# Redesigning a minibinder for UPF0235 protein A2Y55_01805

Our target is UPF0235 protein A2Y55_01805, from Actinomycetota.

Here is its sequence: MKRPRTSLRLRVVPGAKRSGIVGRYGDAWKIRVVAAPEAGRANEAVLDVLAQTLDLPRRSLELTAGKASRDKVVALEGMTGEVADTMLAAAAESDR

And here is the 69-residue minibinder we start from: QDAIIKLFRRLSRSELRRLYRFYRRRRAYYYRRRRRKKNKGGGGEDAAAILAELDILLAILIELIRERA

Predicted structure:
């Protein structure tokens, strides 16, 4: 079986008090990050939050779109979309 | 639990093991927080409900992983 590759659409809120998964936002996941809005720092923070939340090696995540936008796309290696969505939904509920 | 259980039944053994590890970690987290919140006198019921749901999910995952051995 080949390793699955999934793209996640994200809406990123920088400058938050606490990083985490907020919830669904249309066909995207809304994610808040502590990092300041400068593009490089927010991008790294988003990848860190996702890797930690999904229990994936950081190298299996890649920012594929939205380097300078709050609307980002991240590719995941080794996880299907269904599994990723299940884990993200659980993380959003837990962060209450 | 309906929809999530149907998803679990479609997953491979390796995917089920990943979810098992994920939910095990979350259970450990809420178990520790339940004890701390108990000391603060609040929030304990939320953690207890979450732990009960996690125990059900973990039991289902173990069963499915064994079935795919």
């Amino acid at each position: 079986m080949k390793r699955p590759r999934t793209s996640l659409r994200l809406r990123v809120v920088p400058g938050a008090k606490r990083s985490g998964i907020v919830g669904r936002y249309g066909d995207a996941w809304k994610i808040r990050v502590v990092a300041a809005p400068e593009a490089g720092r927010a991008n790294e923070a988003v990848l860190d939050v996702l890797a930690q939340t999904l229990d994936l090696p950081r190298r299996s995540l890649e920012l594929t779109a939205g380097k300078a936008s709050r609307d980002k796309v991240v590719a995941l290696e080794g996880m299907t979309g269904e599994v990723a969505d299940t884990m993200l939904a659980a993380a959003a509920e837990s962060d209450r | 639990q309906d929809a999530i259980i149907k998803l679990f039944r479609r997953l491979s053994r390796s995917e089920l093991r990943r979810l098992y590890r994920f939910y095990r970690r979350r259970r450990a987290y809420y178990y520790r927080r339940r004890r701390r919140k108990k000391n603060k006198g609040g929030g304990g019921e939320d953690a207890a409900a979450i732990l009960a749901e996690l125990d059900i999910l973990l039991a289902i995952l173990i069963e499915l992983i064994r079935e795919r051995a």

Every structure and binding outcome we discuss is a computer prediction, and none has been measured in an experiment.

## 1. Arg10Tyr and Tyr23Phe

Arg10Tyr with Tyr23Phe is predicted to be detrimental to binding, so the starting sequence remains our working design. In that design, Arg10 on the binder's first helix forms a salt bridge with the target's Glu82, while Tyr23 on the second helix grazes target Thr86 and Ala90. The variant cannot be placed reliably on the target. Losing the charge pair is a plausible cause, but the missing hydroxyl at position 23 could matter too.

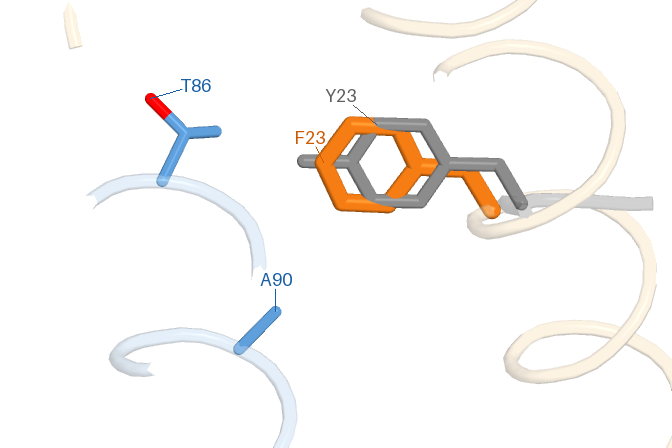
Tyr23Phe near target Thr86 and Ala90, with the old side chain in gray, the new one in orange and the target's residues in blue. The close-ups each come from a single predicted structure, whose polar contacts are dashed; only those that persist from model to model count as bonds in the text.

## 2. Leu7Val and Tyr29Lys

Now take Leu7Val with Tyr29Lys, whose predicted binding is on par with that of the working design. We keep neither change. On the first helix, the smaller valine still rests against target Glu82, and on the second, position 29 has no lasting partner before or after. Elsewhere the binder gains packing against target Val83, Thr86 and Ala90, but its Arg18 loses a hydrogen bond to the backbone of target Asp55. The gains and the loss may cancel.

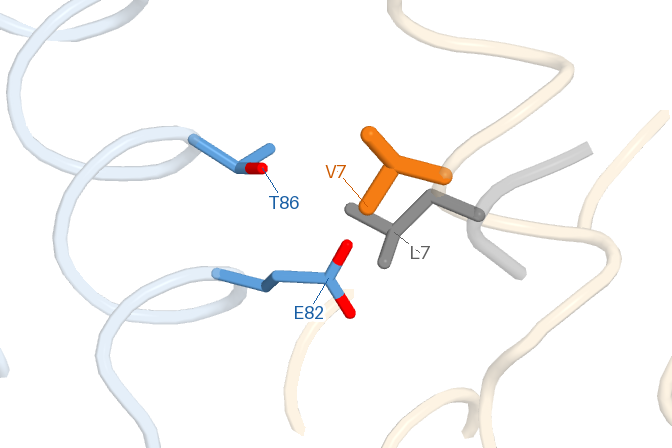
Leu7Val beside target Glu82 and Thr86.

## 3. Tyr23Trp and Arg25Phe

Should the binder carry Tyr23Trp and Arg25Phe, its affinity is expected to fall, so we set both aside. Binder Arg25 lies against Asp55, in a target loop, and forms a salt bridge that phenylalanine cannot make. Tryptophan adds bulk where Tyr23 only skims the target. Either could hurt, and with no dependable model of this complex we cannot say which.

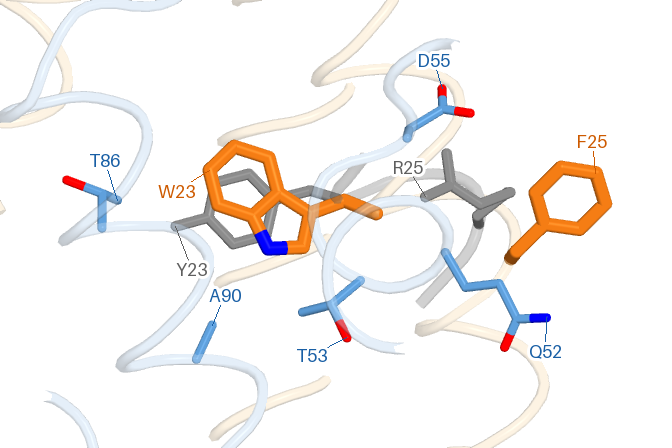
Tyr23Trp and Arg25Phe with target Gln52, Thr53, Asp55, Thr86 and Ala90.

## 4. Leu7Ile and Tyr23Ser

Leu7Ile with Tyr23Ser is computed to harm binding, and the working design stands. Again, no trustworthy arrangement emerges. Isoleucine branches nearer the backbone than leucine and may fit less well against target Glu82, while serine removes an aromatic ring. Notice that replacing binder Tyr23 has gone badly each time, though always alongside another change.

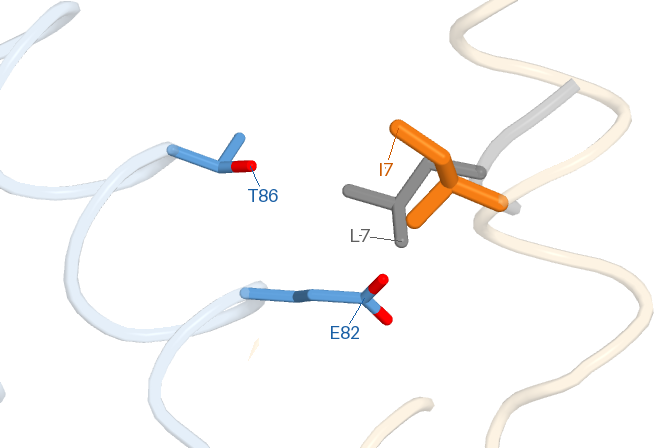
Leu7Ile next to target Glu82 and Thr86.

## 5. Tyr29Lys

Here we have Tyr29Lys alone, and its predicted binding is stronger, so it becomes the working design. Where tyrosine has no regular partner, the long, positive lysine reaches target Asp95 and forms a salt bridge. Binder Arg26 also settles against target Ala91, and binder Arg33 hydrogen-bonds to the backbone of target Ser94.

Think back to variant 2, where the same lysine brings no benefit. The only difference is Leu7Val, which suggests that valine has a cost there.

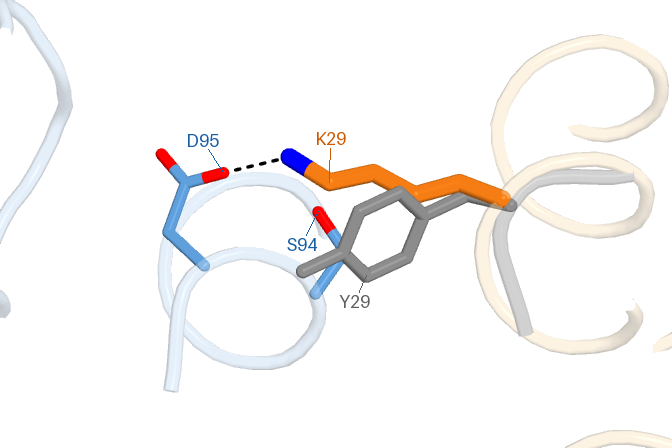
Tyr29Lys with target Ser94 and Asp95, the previous binder superimposed on the new pose.

## 6. Leu19Phe and Ala59Arg

Give the binder Leu19Phe and Ala59Arg, and its predicted affinity rises. We carry both forward. On the second helix, Leu19 meets target Met87, whereas the broader phenylalanine spans Val83, Thr86 and Met87, a largely nonpolar patch of target helix. Among other shifts, binder Ile4 comes to rest on target Thr86, and binder Arg26 loses its hydrogen bond to target Ser94.

Better coverage of that patch is the natural explanation. Position 59, on the third helix, stays out of the interface, though an indirect effect is possible.

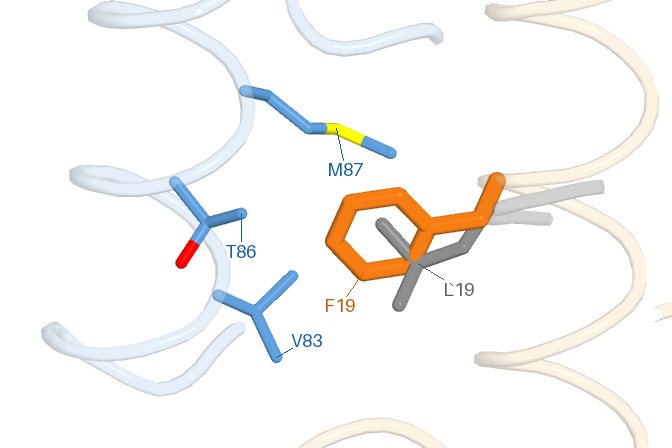
Leu19Phe against target Val83, Thr86 and Met87.

## 7. Arg18Met and Asp46Arg

Arg18Met with Asp46Arg is predicted to benefit binding, and both join the working design. Arg18, on the second helix, hydrogen-bonds to the backbone of target Leu54 and Asp55 and lies against Asp55, Met79 and Met87. Methionine merely brushes target Gly78, Met79 and Met87. Position 46, on the third helix, has no persistent contact either way.

Those contacts do not explain the gain. It may come from adjustments nearby, as binder Arg25 recovers its salt bridge to target Asp55 and binder Glu15 leans on target Val83. Removing a negative charge might also suit this acidic site.

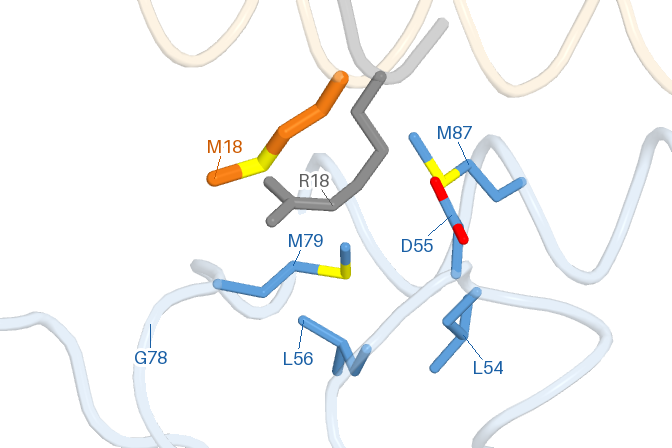
Arg18Met among target Leu54, Asp55, Gly78, Met79 and Met87.

## 8. Met18Val and Phe22Ala

Next comes Met18Val with Phe22Ala, whose modelled binding is far weaker. We discard it. Phe22, on the binder's second helix, covers target Met87 and Ala90, and alanine is too small to do that job. Since binder Met18 touches the target only lightly, the missing ring is our main suspect, but the changes come together and yield no credible complex to inspect.

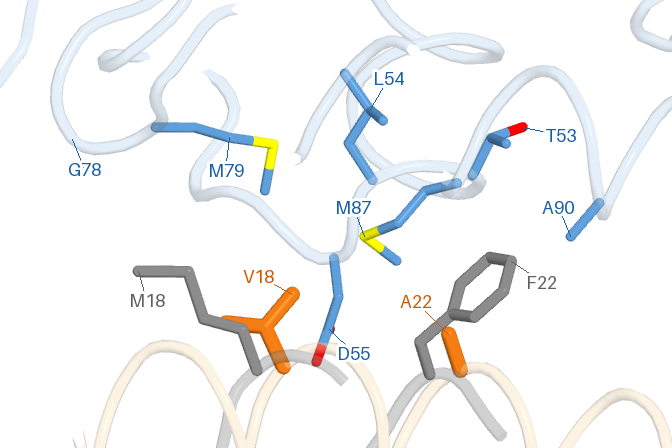
Phe22Ala and Met18Val with target residues including Asp55, Met79, Met87 and Ala90.

## 9. Phe19Leu and Arg26Leu

Should the binder carry Phe19Leu and Arg26Leu, its affinity is expected to hold steady, so the working design stays. Leu19 retains target Val83 and Met87 but lets go of Thr86. Farther along the second helix, Arg26 contacts target Ala91, hydrogen-bonds to Ser94 and pairs with Asp95; leucine trades these for packing against target Ala90 and Ser94. Both changes might be neutral, or one might offset the other.

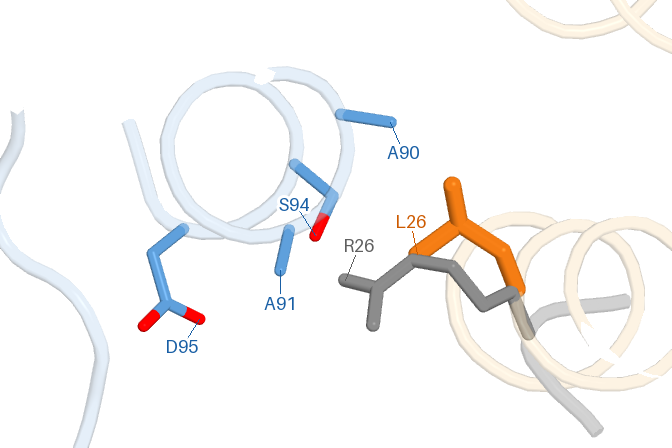
Arg26Leu near target Ala90, Ala91, Ser94 and Asp95.

## 10. Glu15Ser

Glu15Ser is predicted to be detrimental to binding, so we keep the glutamate. Sitting early in the second helix, it lies against target Val83, presumably using the carbon stretch of its side chain. The shorter serine hardly reaches that valine. We can infer a cost from lost packing, from serine's weaker tendency to form a helix, or from both.

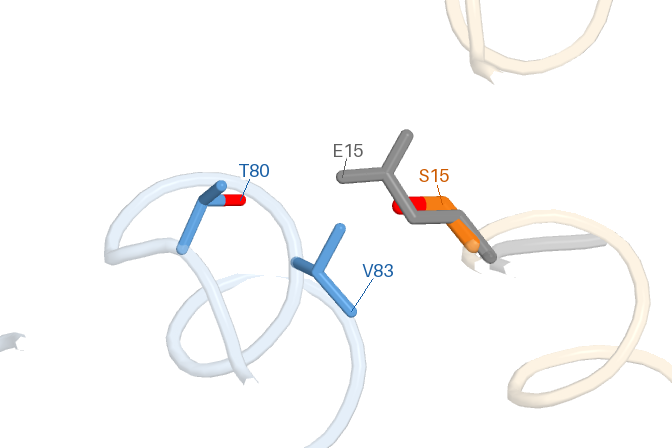
Glu15Ser beside target Thr80 and Val83.

## 11. Arg26Leu and Arg33Met

Consider Arg26Leu with Arg33Met: its computed binding is stronger, and we adopt both changes. Leu26 offers target Ala90 a nonpolar partner, while position 33, farther along the same helix, only grazes target Ser94 before and after. Now watch the neighbours. Binder Lys29 gains packing and a hydrogen bond with target Ser94, and binder Tyr30 bonds to the backbone of target Glu93, although binder Glu15 leaves target Val83.

Leucine may give those neighbours room to take over the polar work. Still, neither this variant nor variant 9 tests it alone.

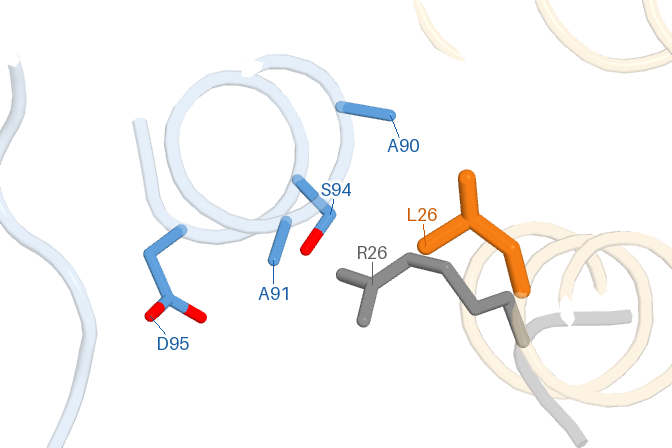
Arg26Leu with target Ala90, Ala91, Ser94 and Asp95.

## 12. Phe22Trp and Arg46Thr

With Phe22Trp and Arg46Thr, predicted affinity falls sharply, and we take neither. In the working design, binder Arg46 now forms a salt bridge and a backbone hydrogen bond with target Glu93, despite the like charge of target Arg96 nearby. Threonine has neither that reach nor that charge. Tryptophan, meanwhile, may be too large for the seat on target Met87 and Ala90. The variant's placement is too uncertain to tell us more.

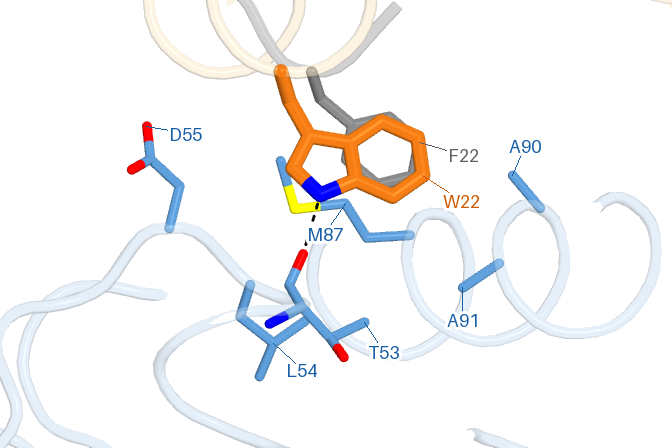
Phe22Trp among target residues including Leu54, Met87, Ala90 and Ala91.

## 13. Arg10Ala and Arg46Gln

Arg10Ala with Arg46Gln is expected to be very damaging to binding, so both arginines stay. The binder loses the salt bridges from Arg10 to target Glu82 and from Arg46 to target Glu93, and neither replacement holds on to the target. Binder Tyr30 also loses its hydrogen bonds to the target backbone. This suggests that charge pairs help secure the two ends of the target helix, though we cannot divide the loss between them.

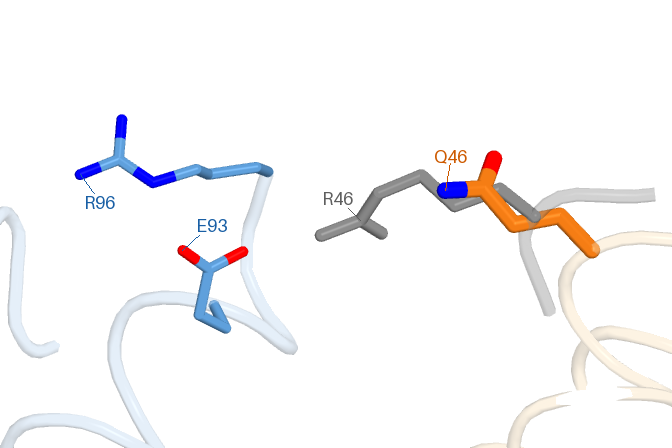
Arg46Gln near target Glu93 and Arg96.

## 14. Leu7Arg and Leu11Met

We turn to Leu7Arg with Leu11Met, whose predicted binding is much weaker, leaving the working design unchanged. Binder Leu7 nestles against target Glu82 and Thr86, and arginine replaces that packing with a hydrogen bond to Thr86. Position 11, in the loop after the first helix, remains marginal. Despite some new packing elsewhere, binder Lys29 loses target Ser94 and binder Tyr30 loses target Glu93, so the binder may be sitting differently.

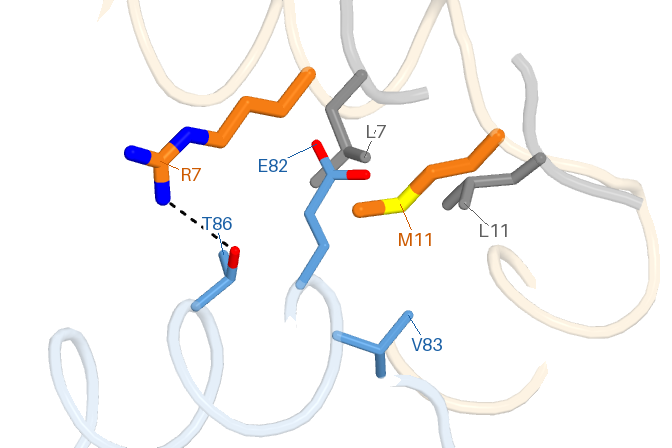
Leu7Arg and Leu11Met with target Glu82, Val83 and Thr86.

## 15. Leu7Arg and Phe19Ile

Should the binder carry Leu7Arg with Phe19Ile, its modelled affinity drops steeply, and we reject the pair. Arg7 again swaps packing for a hydrogen bond to target Thr86. Ile19 keeps target Val83 and Thr86 but misses Met87. Binder Leu11 and Glu15 gain contacts, yet Lys29 and Tyr30 suffer the same losses as in variant 14. That repetition points toward Arg7, although losing the ring could add to the damage.

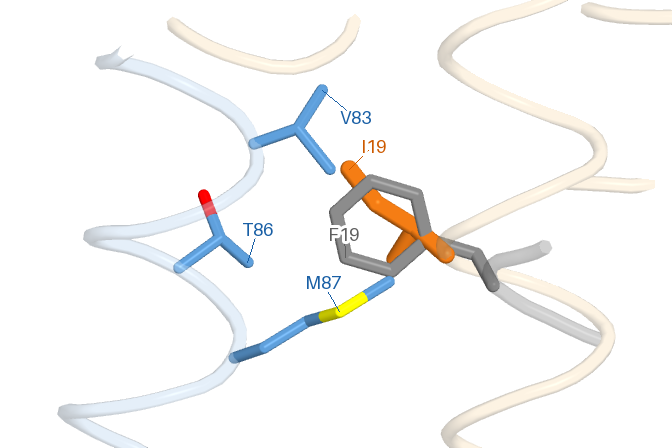
Phe19Ile beside target Val83, Thr86 and Met87.

## 16. Phe22Tyr and Arg46Ser

Phe22Tyr with Arg46Ser is predicted to be strongly detrimental to binding, and neither is kept. Without a convincing bound structure, we have to reason from chemistry. Tyrosine brings a hydroxyl toward the nonpolar target Met87 and Ala90, where it may lack a partner, and serine cannot form the salt bridge to target Glu93. As in variant 12, the two effects are entangled.

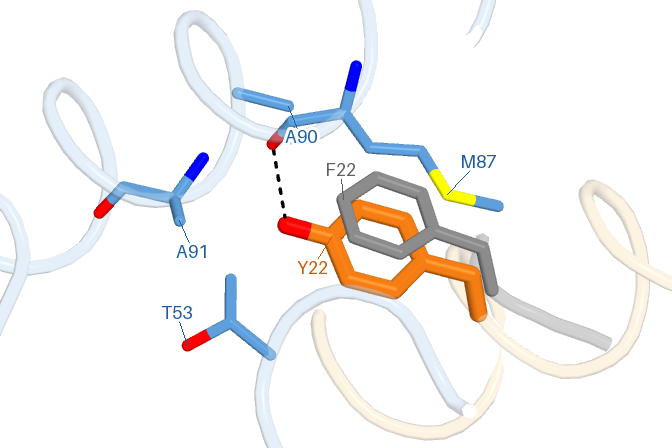
Phe22Tyr with target Thr53, Met87, Ala90 and Ala91.

## 17. Ile4Lys

The variant here is Ile4Lys, and its computed binding is weaker, so isoleucine stays. From the start of the first helix, Ile4 rests on target Thr86, while lysine finds no stable contact. The distant salt bridge between binder Arg46 and target Glu93 disappears as well. Because this change comes alone, we can reasonably infer that a nonpolar side chain suits the spot better than a flexible, charged one.

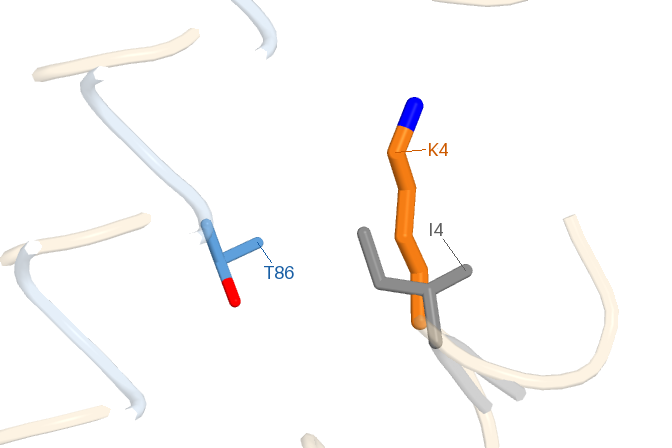
Ile4Lys near target Thr86.

## 18. Leu11Gln and Ile50Ala

Give the binder Leu11Gln and Ile50Ala, and its affinity is predicted to rise. We keep both. Gln11 skims target Glu82 and Val83, where leucine skims only Val83, and position 50 on the third helix stays clear of the target. Binder Leu26 gains packing against target Ser94, while binder Tyr30 loses its bond to the backbone of target Glu93. These small shifts do not explain the improvement, which may reflect how the binder holds its own shape.

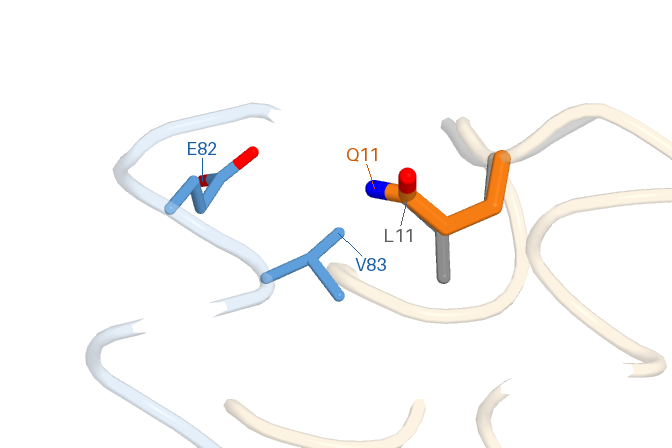
Leu11Gln beside target Glu82 and Val83.

## What this target wants from a binder

Variant 18 is our best design overall, with far stronger predicted binding than the start. It carries Leu11Gln, Arg18Met, Leu19Phe, Arg26Leu, Tyr29Lys, Arg33Met, Asp46Arg, Ile50Ala and Ala59Arg.

Here is its sequence: QDAIIKLFRRQSRSELRMFYRFYRRLRAKYYRMRRRKKNKGGGGERAAAALAELDILLRILIELIRERA

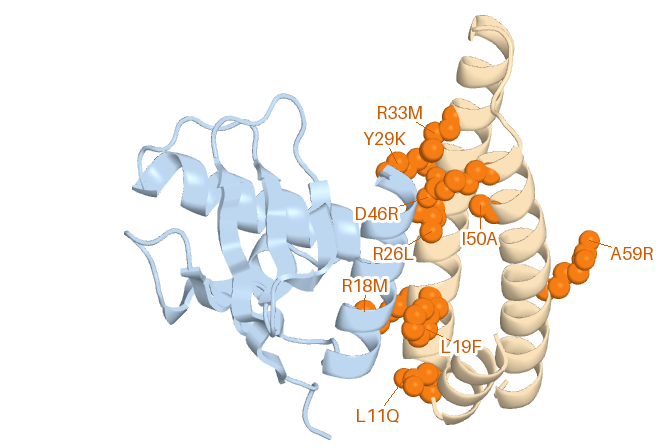
The whole final complex, with the target in pale blue, the binder in pale orange and the side chains that differ from the start as orange spheres.

The predictions favor a nonpolar strip laid along the target helix that runs from Glu82 to Asp95. On the binder, that means Leu7 against target Glu82 and Thr86, Phe19 across target Val83, Thr86 and Met87, Phe22 on target Met87 and Ala90, and Leu26 on target Ala90 and Ser94. Binder Met18 extends the strip to target Met79. Single changes also support keeping binder Ile4 and Glu15, although neither is among the final design's main contacts.

Around that strip, the predictions favor long, positive side chains facing the target's acids: binder Arg10 with target Glu82, Arg21 with target Asp55, Lys29 with target Asp95, and Arg46 with target Glu93. Of these, only Lys29 is supported by a change made alone. Hydrogen bonds to the target backbone complete the rim, from binder Arg25 to target Gln52 and Thr53, and from binder Tyr30 to target Ser94.

What should we avoid? Bearing in mind that most of the evidence comes from paired changes, the predictions disfavor positive charges at binder positions 4 and 7, replacing Phe22 or Tyr23, and removing the arginines at 10, 25 and 46. They favor keeping the centre snug and nonpolar, with the positive charges at its edges.